Side-chain variants of a minibinder against a Nocardiaceae STAS domain-containing protein

The starting design was a 70-residue minibinder that lay with one strand and one helix against its target, a STAS domain-containing protein from Nocardiaceae. Every structure and binding outcome described here was predicted by computation, and none was measured.

Target sequence: MQDTPRPPSVITAVAANRRGTIALRATEQGIPIDIRIHHSELRYGGARLATEIMALSARAAMEAGVRHRLELEADGVPADIVNALGLATREQLADAQAAEEHTDTAPTTWMRSI

Starting binder sequence: SKILYIEDPEGLVKKKSVENAIEKVNKKGIGRMILVKEAPDYMDIRVEGYKSGEEAFEMLRDFLDELKNQ

Modelled complex:
Amino acid sequence: MQDTPRPPSVITAVAANRRGTIALRATEQGIPIDIRIHHSELRYGGARLATEIMALSARAAMEAGVRHRLELEADGVPADIVNALGLATREQLADAQAAEEHTDTAPTTWMRSI
Amino acid sequence: SKILYIEDPEGLVKKKSVENAIEKVNKKGIGRMILVKEAPDYMDIRVEGYKSGEEAFEMLRDFLDELKNQ
């Protein structure tokens, strides 16, 4: 395998609010890629929606970071190197989800946009 | 580029309102939103040209505020 590593394997994850009316996919840096908003949320205005979207992006970024950590570990990268990258752990993600009490994630089927 | 999906199963969001909101966002010059598909029950909007997550959030906030203000 001599090809230049290309980010076709950019790691992303999905997060959704409890109502299932807002869902997004984001990178481990928290950059949103896809955002789905049910029209009922549009009445709340941009400031409230932006706050909720930012919170969902942070949660998705944490999940993406956990996935990235797992990929590095599976590839045999030493733990001290993996830890130096600052990627979230499964425990940190679980703690964050428990603290929100609204951590029931929407099914990923909403990404079927046809 | 990224996709913003607005689900509208009851057809309550007017296309003209979305177009006006897009125009307002695009005039700020941070990036560009483009209405790429519309159907009776949803709209797909491409969001591109932003350089950071923060810029993407600013575009989204401006778009959503403009939609509400109409």
């Amino acid at each position: 395998m001599q090809d230049t590593p290309r980010p076709p394997s950019v790691i992303t994850a999905v997060a959704a609010n409890r109502r299932g009316t807002i869902a997004l996919r984001a990178t481990e840096q928290g950059i949103p890629i896809d955002i789905r908003i049910h029209h009922s949320e549009l009445r709340y205005g941009g400031a409230r929606l932006a706050t909720e979207i930012m919170a969902l992006s942070a949660r998705a970024a944490m999940e993406a970071g956990v996935r990235h950590r797992l990929e590095l570990e599976a590839d045999g990268v030493p733990a001290d190197i993996v830890n130096a990258l600052g990627l979230a752990t499964r425990e940190q993600l679980a703690d964050a989800q428990a603290a929100e009490e609204h951590t029931d994630t929407a099914p990923t089927t909403w990404m079927r946009s046809i | 580029s990224k996709i913003l999906y607005i689900e509208d199963p009851e057809g309550l969001v007017k296309k003209k309102s979305v177009e006006n909101a897009i125009e307002k966002v695009n005039k700020k010059g941070i990036g560009r939103m483009i209405l790429v598909k519309e159907a009776p029950d949803y709209m797909d909007i491409r969001v591109e040209g932003y350089k950071s997550g923060e810029e993407a959030f600013e575009m989204l906030r401006d778009f959503l505020d403009e939609l509400k203000n109409q």

The binder's first strand paired with a target strand, forming backbone hydrogen bonds from Ile3, Tyr5 and Glu7 to the target's Ile33, Ile35, Ile37 and His39. The loop that followed gathered around target His39. Alongside, the binder's second helix set Phe57, Leu60, Leu64 and Leu67 against a largely hydrophobic face of the target. Each step tested one swap on the incumbent, the best design up to that point.

With L64K, the binder was predicted to bind far less avidly, and the swap was discarded. Leu64, in the second helix, had rested against target Ile37 and Leu49, whereas the lysine variant could not be placed on the target with confidence. The likely cause was the cost of burying a charge among hydrophobic side chains.

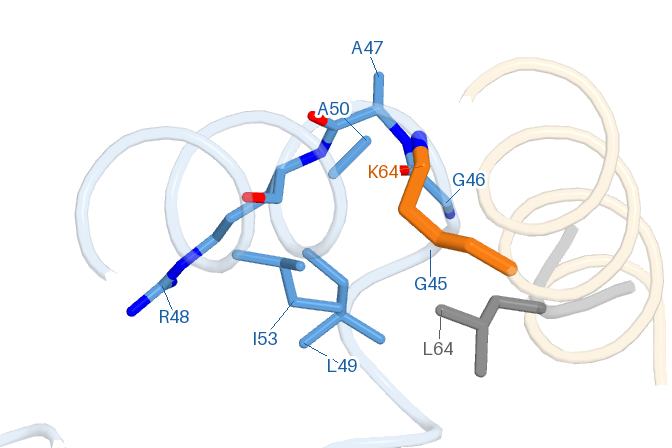
L64K laid onto the earlier pose, with the old side chain in gray, the new one in orange and target residues, including Leu49 and Ile53, in blue. Dashes in these pictures mark polar contacts in a single prediction; the description keeps to bonds found in a majority of the models.

I3F had no appreciable effect on predicted binding and was not kept. The backbone of Ile3 had bonded to target Ile33 and Ile35, but the variant took a different pose in which Phe3 had no consistent partner. The contacts did not explain why this rearrangement cost so little.

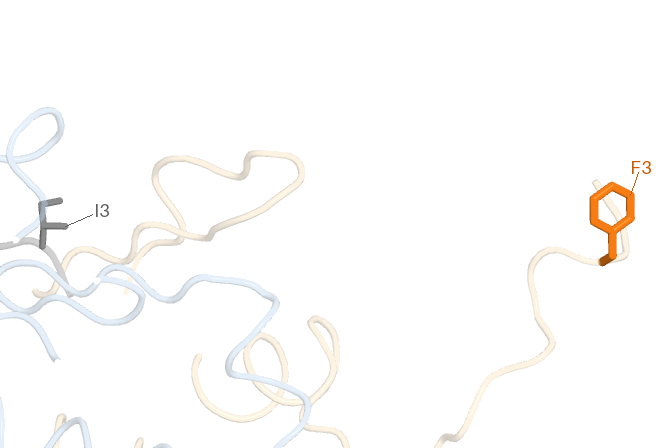
I3F with the old binder laid onto the new pose and no target residue near enough to be drawn.

Predicted affinity after L12R was essentially unchanged, so leucine stayed. Both residues leaned on target His39 from the binder's loop, suggesting that arginine's long side chain could stand in for leucine there.

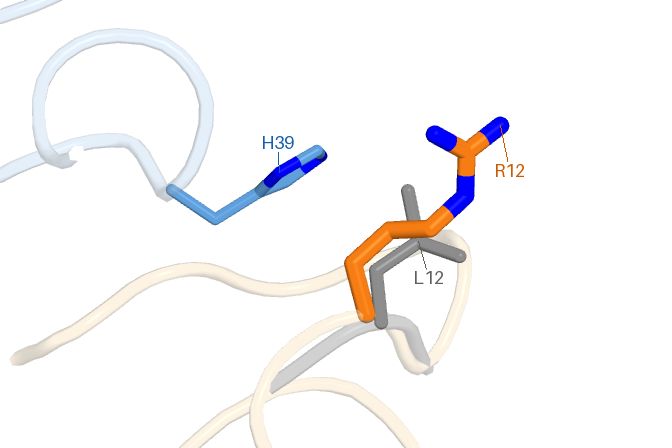
L12R beside target His39.

Judged against the incumbent, the G53K variant had a firmer modeled hold on the target, and it became the new incumbent. Gly53, in the second helix, had only grazed target Ile31. Lysine lay along target Gly30 and Ile31 and hydrogen-bonded to the backbone of Gln29 in the same loop. This added reach apparently outweighed a lost contact between binder Lys2 and target Pro32.

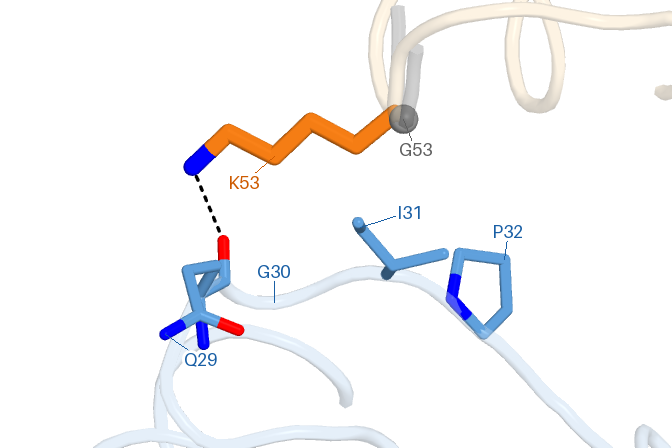
G53K with target Gln29, Gly30, Ile31 and Pro32.

When D8T was modeled, the complex was destabilized, and aspartate was retained. Asp8, in the binder's loop, had touched target His39, while threonine made no lasting contact and the pose shifted. Binder Pro40 and Asp41 gained hydrogen bonds to target His39, and binder Tyr42 met target Arg36. However, binder Ile3 lost its bond to target Ile35, and binder Leu4 left target Ile35 and Ile37. Asp8 may therefore have helped keep the strand seated.

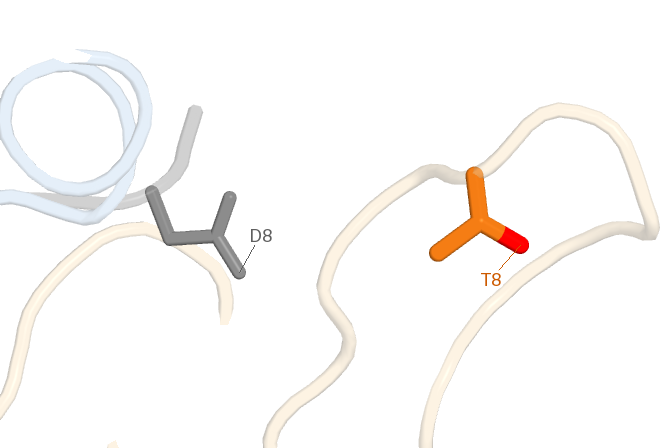
D8T with the old binder laid onto the new pose and no target residue within drawing distance.

In predicted binding, D65E tied with the incumbent and was set aside. Glutamate preserved the hydrogen bond from the binder's helix to the backbone of target Gly46, though it no longer nestled against that residue, and binder Lys2 regained target Pro32. Either acid seemed able to supply the bond.

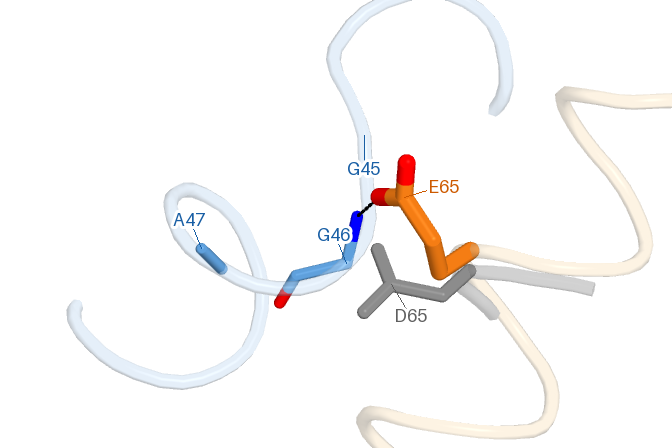
D65E near target Gly45, Gly46 and Ala47.

With Y5F, the binder was expected to bind much as before, and tyrosine remained. This strand position kept its backbone bonds to target Ile35 and Ile37 and its contact with target Arg36, so the hydroxyl appeared dispensable.

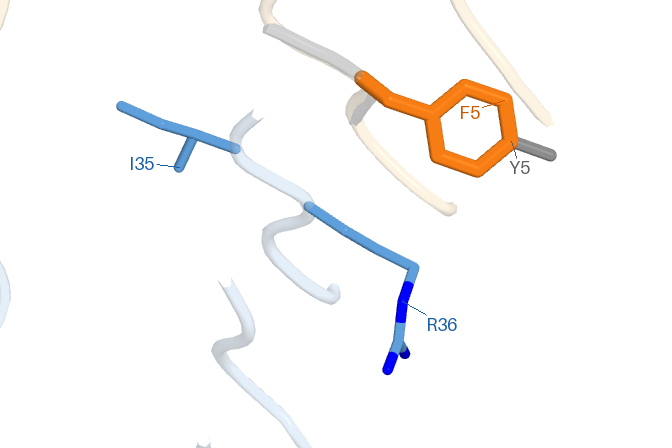
Y5F alongside target Ile35 and Arg36.

F57Y made little difference to computed binding and was not adopted. Phe57, in the second helix, had sat among target Pro32, Ile53, Met54 and Ser57. Tyrosine gave up the serine contact and added a hydrogen bond to the backbone of target Gly30, changes that may have offset each other.

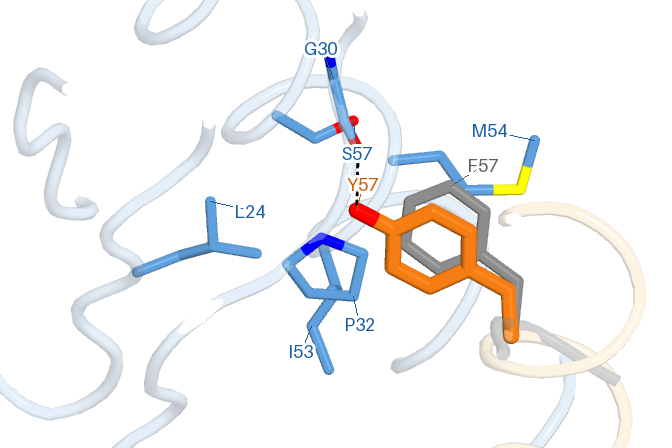
F57Y among target Gly30, Pro32, Ile53, Met54 and Ser57.

Predicted affinity improved after L64F, which joined G53K in the incumbent. Phenylalanine kept leucine's contacts with target Ile37 and Leu49 and also reached target Leu42. The broader ring probably fitted this hydrophobic hollow more fully than leucine had.

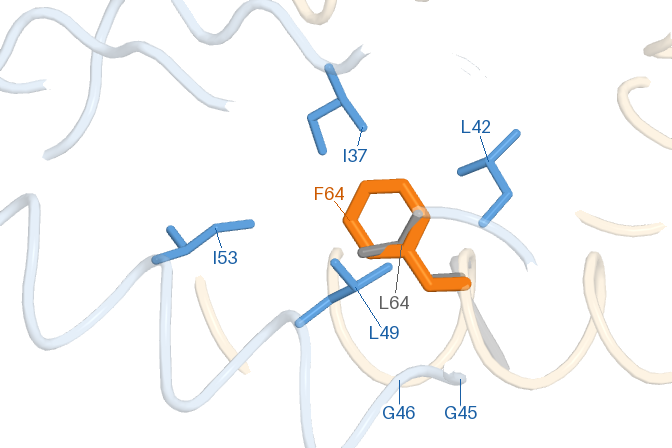
L64F with target Ile37, Leu42, Leu49 and Ile53.

Relative to that incumbent, the K68N variant's predicted hold was looser, and lysine was kept. Lys68, near the end of the second helix, had extended over target Arg43 and Gly45. Asparagine reached only the glycine, and binder Val13 lost touch with target Leu42. Side-chain length seemed useful here, although the swap also removed a charge.

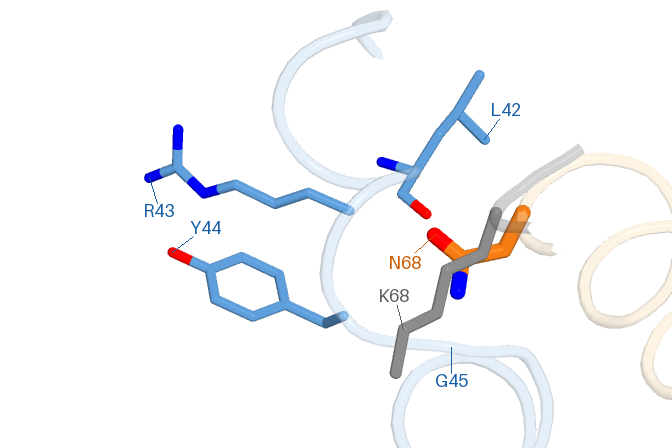
K68N near target Leu42, Arg43, Tyr44 and Gly45.

Modeling E7D left the complex about as stable as before, and the incumbent stood. Like glutamate, aspartate formed a salt bridge with target Arg36, touched target His38 and maintained the strand's bonds to target Ile37 and His39. The shorter acid evidently reached far enough.

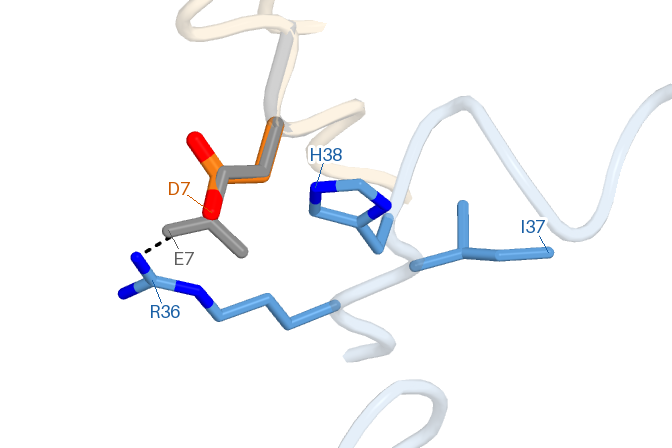
E7D opposite target Arg36, Ile37 and His38.

The computed comparison of I3N with the incumbent was a draw, so isoleucine stayed. Asparagine retained the backbone bonds to target Ile33 and Ile35, and its backbone gained a bond to target Asp34. This position appeared to contribute mainly through its main chain.

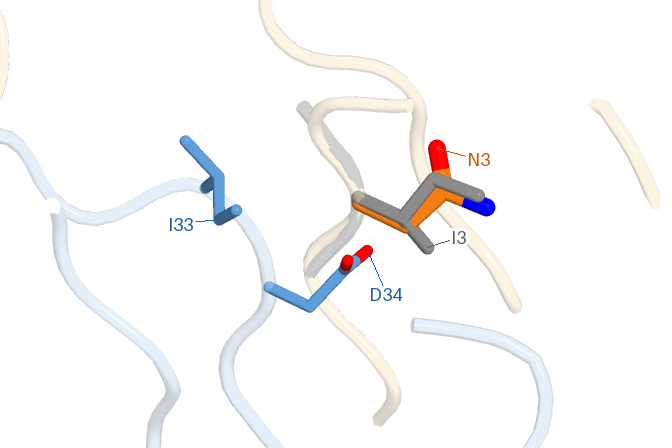
I3N next to target Ile33 and Asp34.

With P9D, the binder was predicted to bind about as avidly as before, and the swap was dropped. Pro9 had rested on target His38. Aspartate instead hydrogen-bonded to target His38 and His39, and binder Glu10 came against the latter. Such bonds must compete with water, which may be why they brought no net gain.

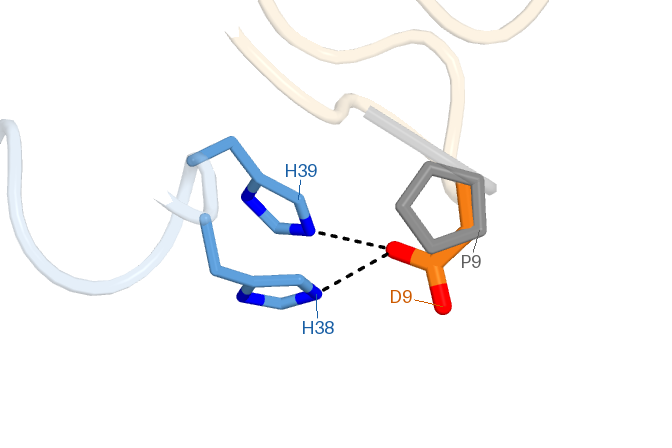
P9D beside target His38 and His39.

D65R weakened predicted binding and was rejected. Asp65 had hydrogen-bonded to the backbone of target Gly46, which arginine scarcely brushed. Binder Arg61 also lost that glycine, although binder Lys68 gained target Tyr44. Gly46 lay at the start of a target helix, where free backbone amides generally welcome a carboxylate, plausibly explaining why glutamate had been tolerated and arginine was not.

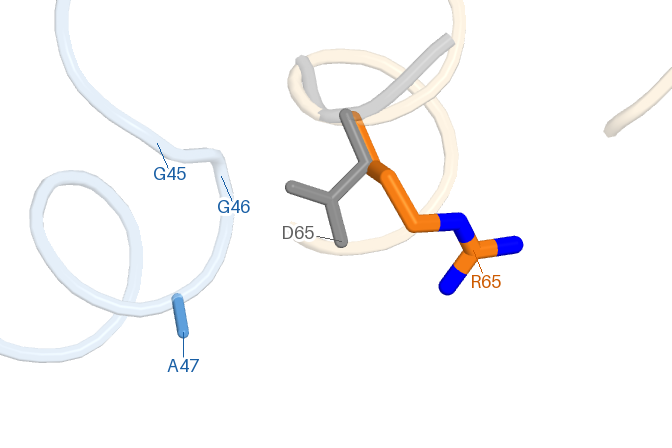
D65R with target Gly45, Gly46 and Ala47.

After K2L, computed affinity was higher, and the swap was carried forward with G53K and L64F. Lys2, early in the first strand, had contacted target Pro32 and Ile33. Leucine kept both and added target Ile35, while binder Tyr5 picked up target Asp34. A branched, uncharged side chain presumably suited this nonpolar patch better.

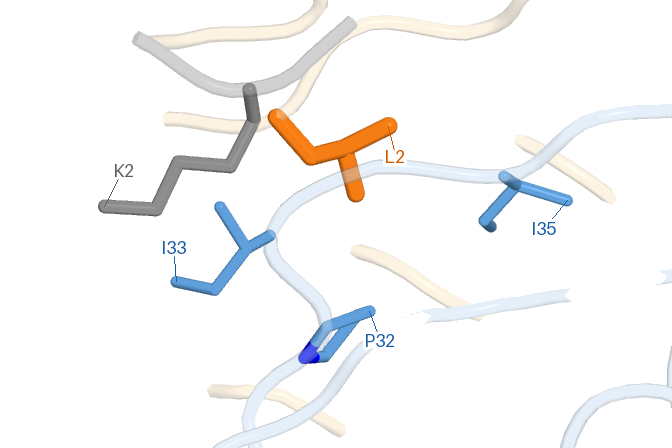
K2L against target Pro32, Ile33 and Ile35.

Compared with the new incumbent, the F64H variant's modeled grip was neither firmer nor looser, and phenylalanine remained. Phe64 had by then been touching target Ile37, Leu42, Leu49 and Ile53. Histidine lost both isoleucines but met target Glu41, Gly45 and Gly46, and hydrogen-bonded to the backbones of target Glu41 and Tyr44. Binder Lys68 moved from target Arg43 to Leu42 and Tyr44. The new bonds may have repaid the lost hydrophobic contact, and histidine, unlike lysine, is readily neutral.

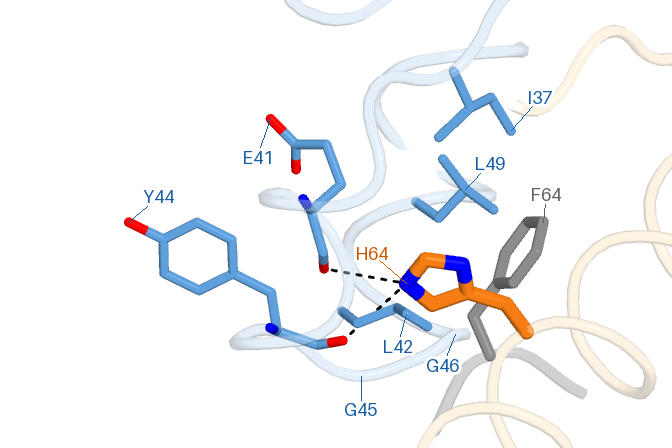
F64H among target Ile37, Glu41, Leu42, Tyr44 and Leu49.

When F64V was modeled, the stability of the complex was largely unaffected, and the incumbent was retained. Valine kept target Leu42 and Leu49 but exchanged the two isoleucines for target Gly45 and Gly46. Binder Phe57, Arg61 and Lys68 lost contact with target Ser57, Ala50 and Gly45, respectively. The contacts did not explain why valine matched phenylalanine when leucine, in an earlier background, had not, but the result argued against a simple preference for bulk.

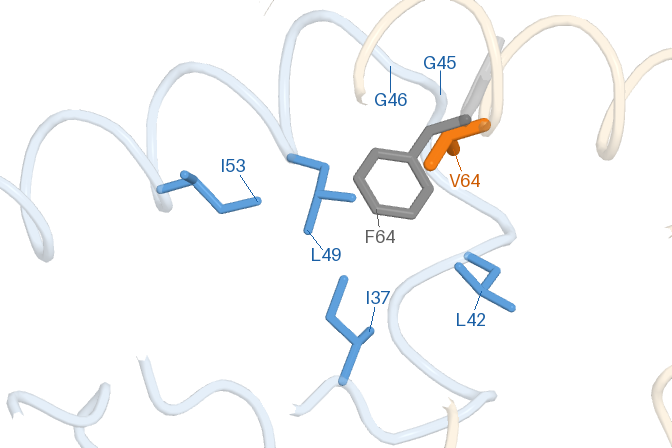
F64V with target Ile37, Leu42, Gly45, Gly46, Leu49 and Ile53.

E7S and the incumbent came out level in predicted binding, and glutamate was kept. Serine lost the salt bridge to target Arg36 but touched target His38 and preserved the backbone bonds to target Ile37 and His39. Binder Tyr5 and Pro9 parted from target Asp34 and His38, respectively. Strand pairing thus seemed to matter more here than charge.

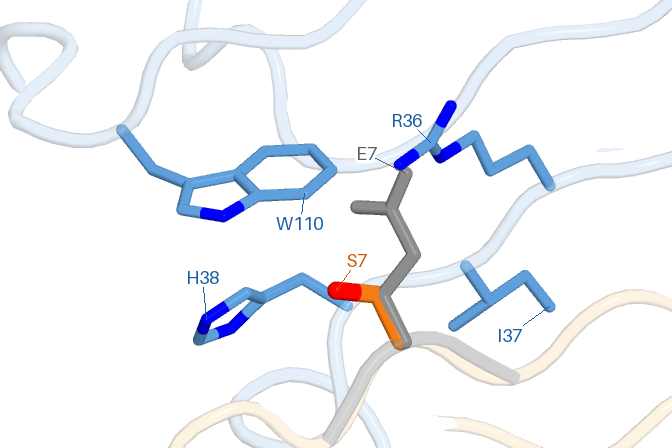
E7S near target Arg36, Ile37, His38 and Trp110.

The best design in the series carried K2L, G53K and L64F. Its predicted binding ranked far above that of the start, and its interface was modeled with confidence.

Final binder sequence: SLILYIEDPEGLVKKKSVENAIEKVNKKGIGRMILVKEAPDYMDIRVEGYKSKEEAFEMLRDFFDELKNQ

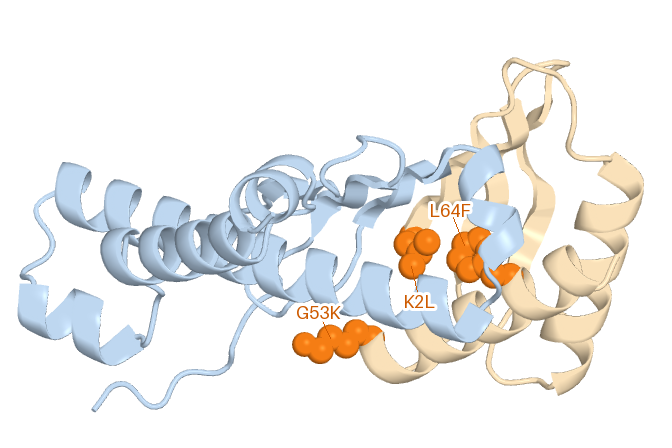
The whole final complex, with the target in pale blue, the binder in pale orange and the side chains that differ from the start as orange spheres.

Taken together, the predictions favored a binder that paired a strand with the target's Ile33 to His39 and laid a helix over the adjoining hydrophobic face. Binder positions 3, 5 and 7 carried the pairing through their backbones and tolerated the side chains tried, although phenylalanine at 3 changed the pose. Leucine was preferred to lysine at position 2, an aromatic ring served at 57, and position 64 called for an uncharged residue, with phenylalanine ahead of leucine and matched by histidine and valine.

Around this core, the predictions favored a long hydrogen-bond donor at binder position 53 to reach target Gln29, aspartate at 8 beside target His39, an acid at 65 facing the backbone of target Gly46, and a long lysine at 68. Extra hydrogen bonds from positions 3, 9 and 57 brought no clear benefit. The choices to avoid were threonine at 8, arginine at 65, asparagine at 68 and, above all, lysine at 64.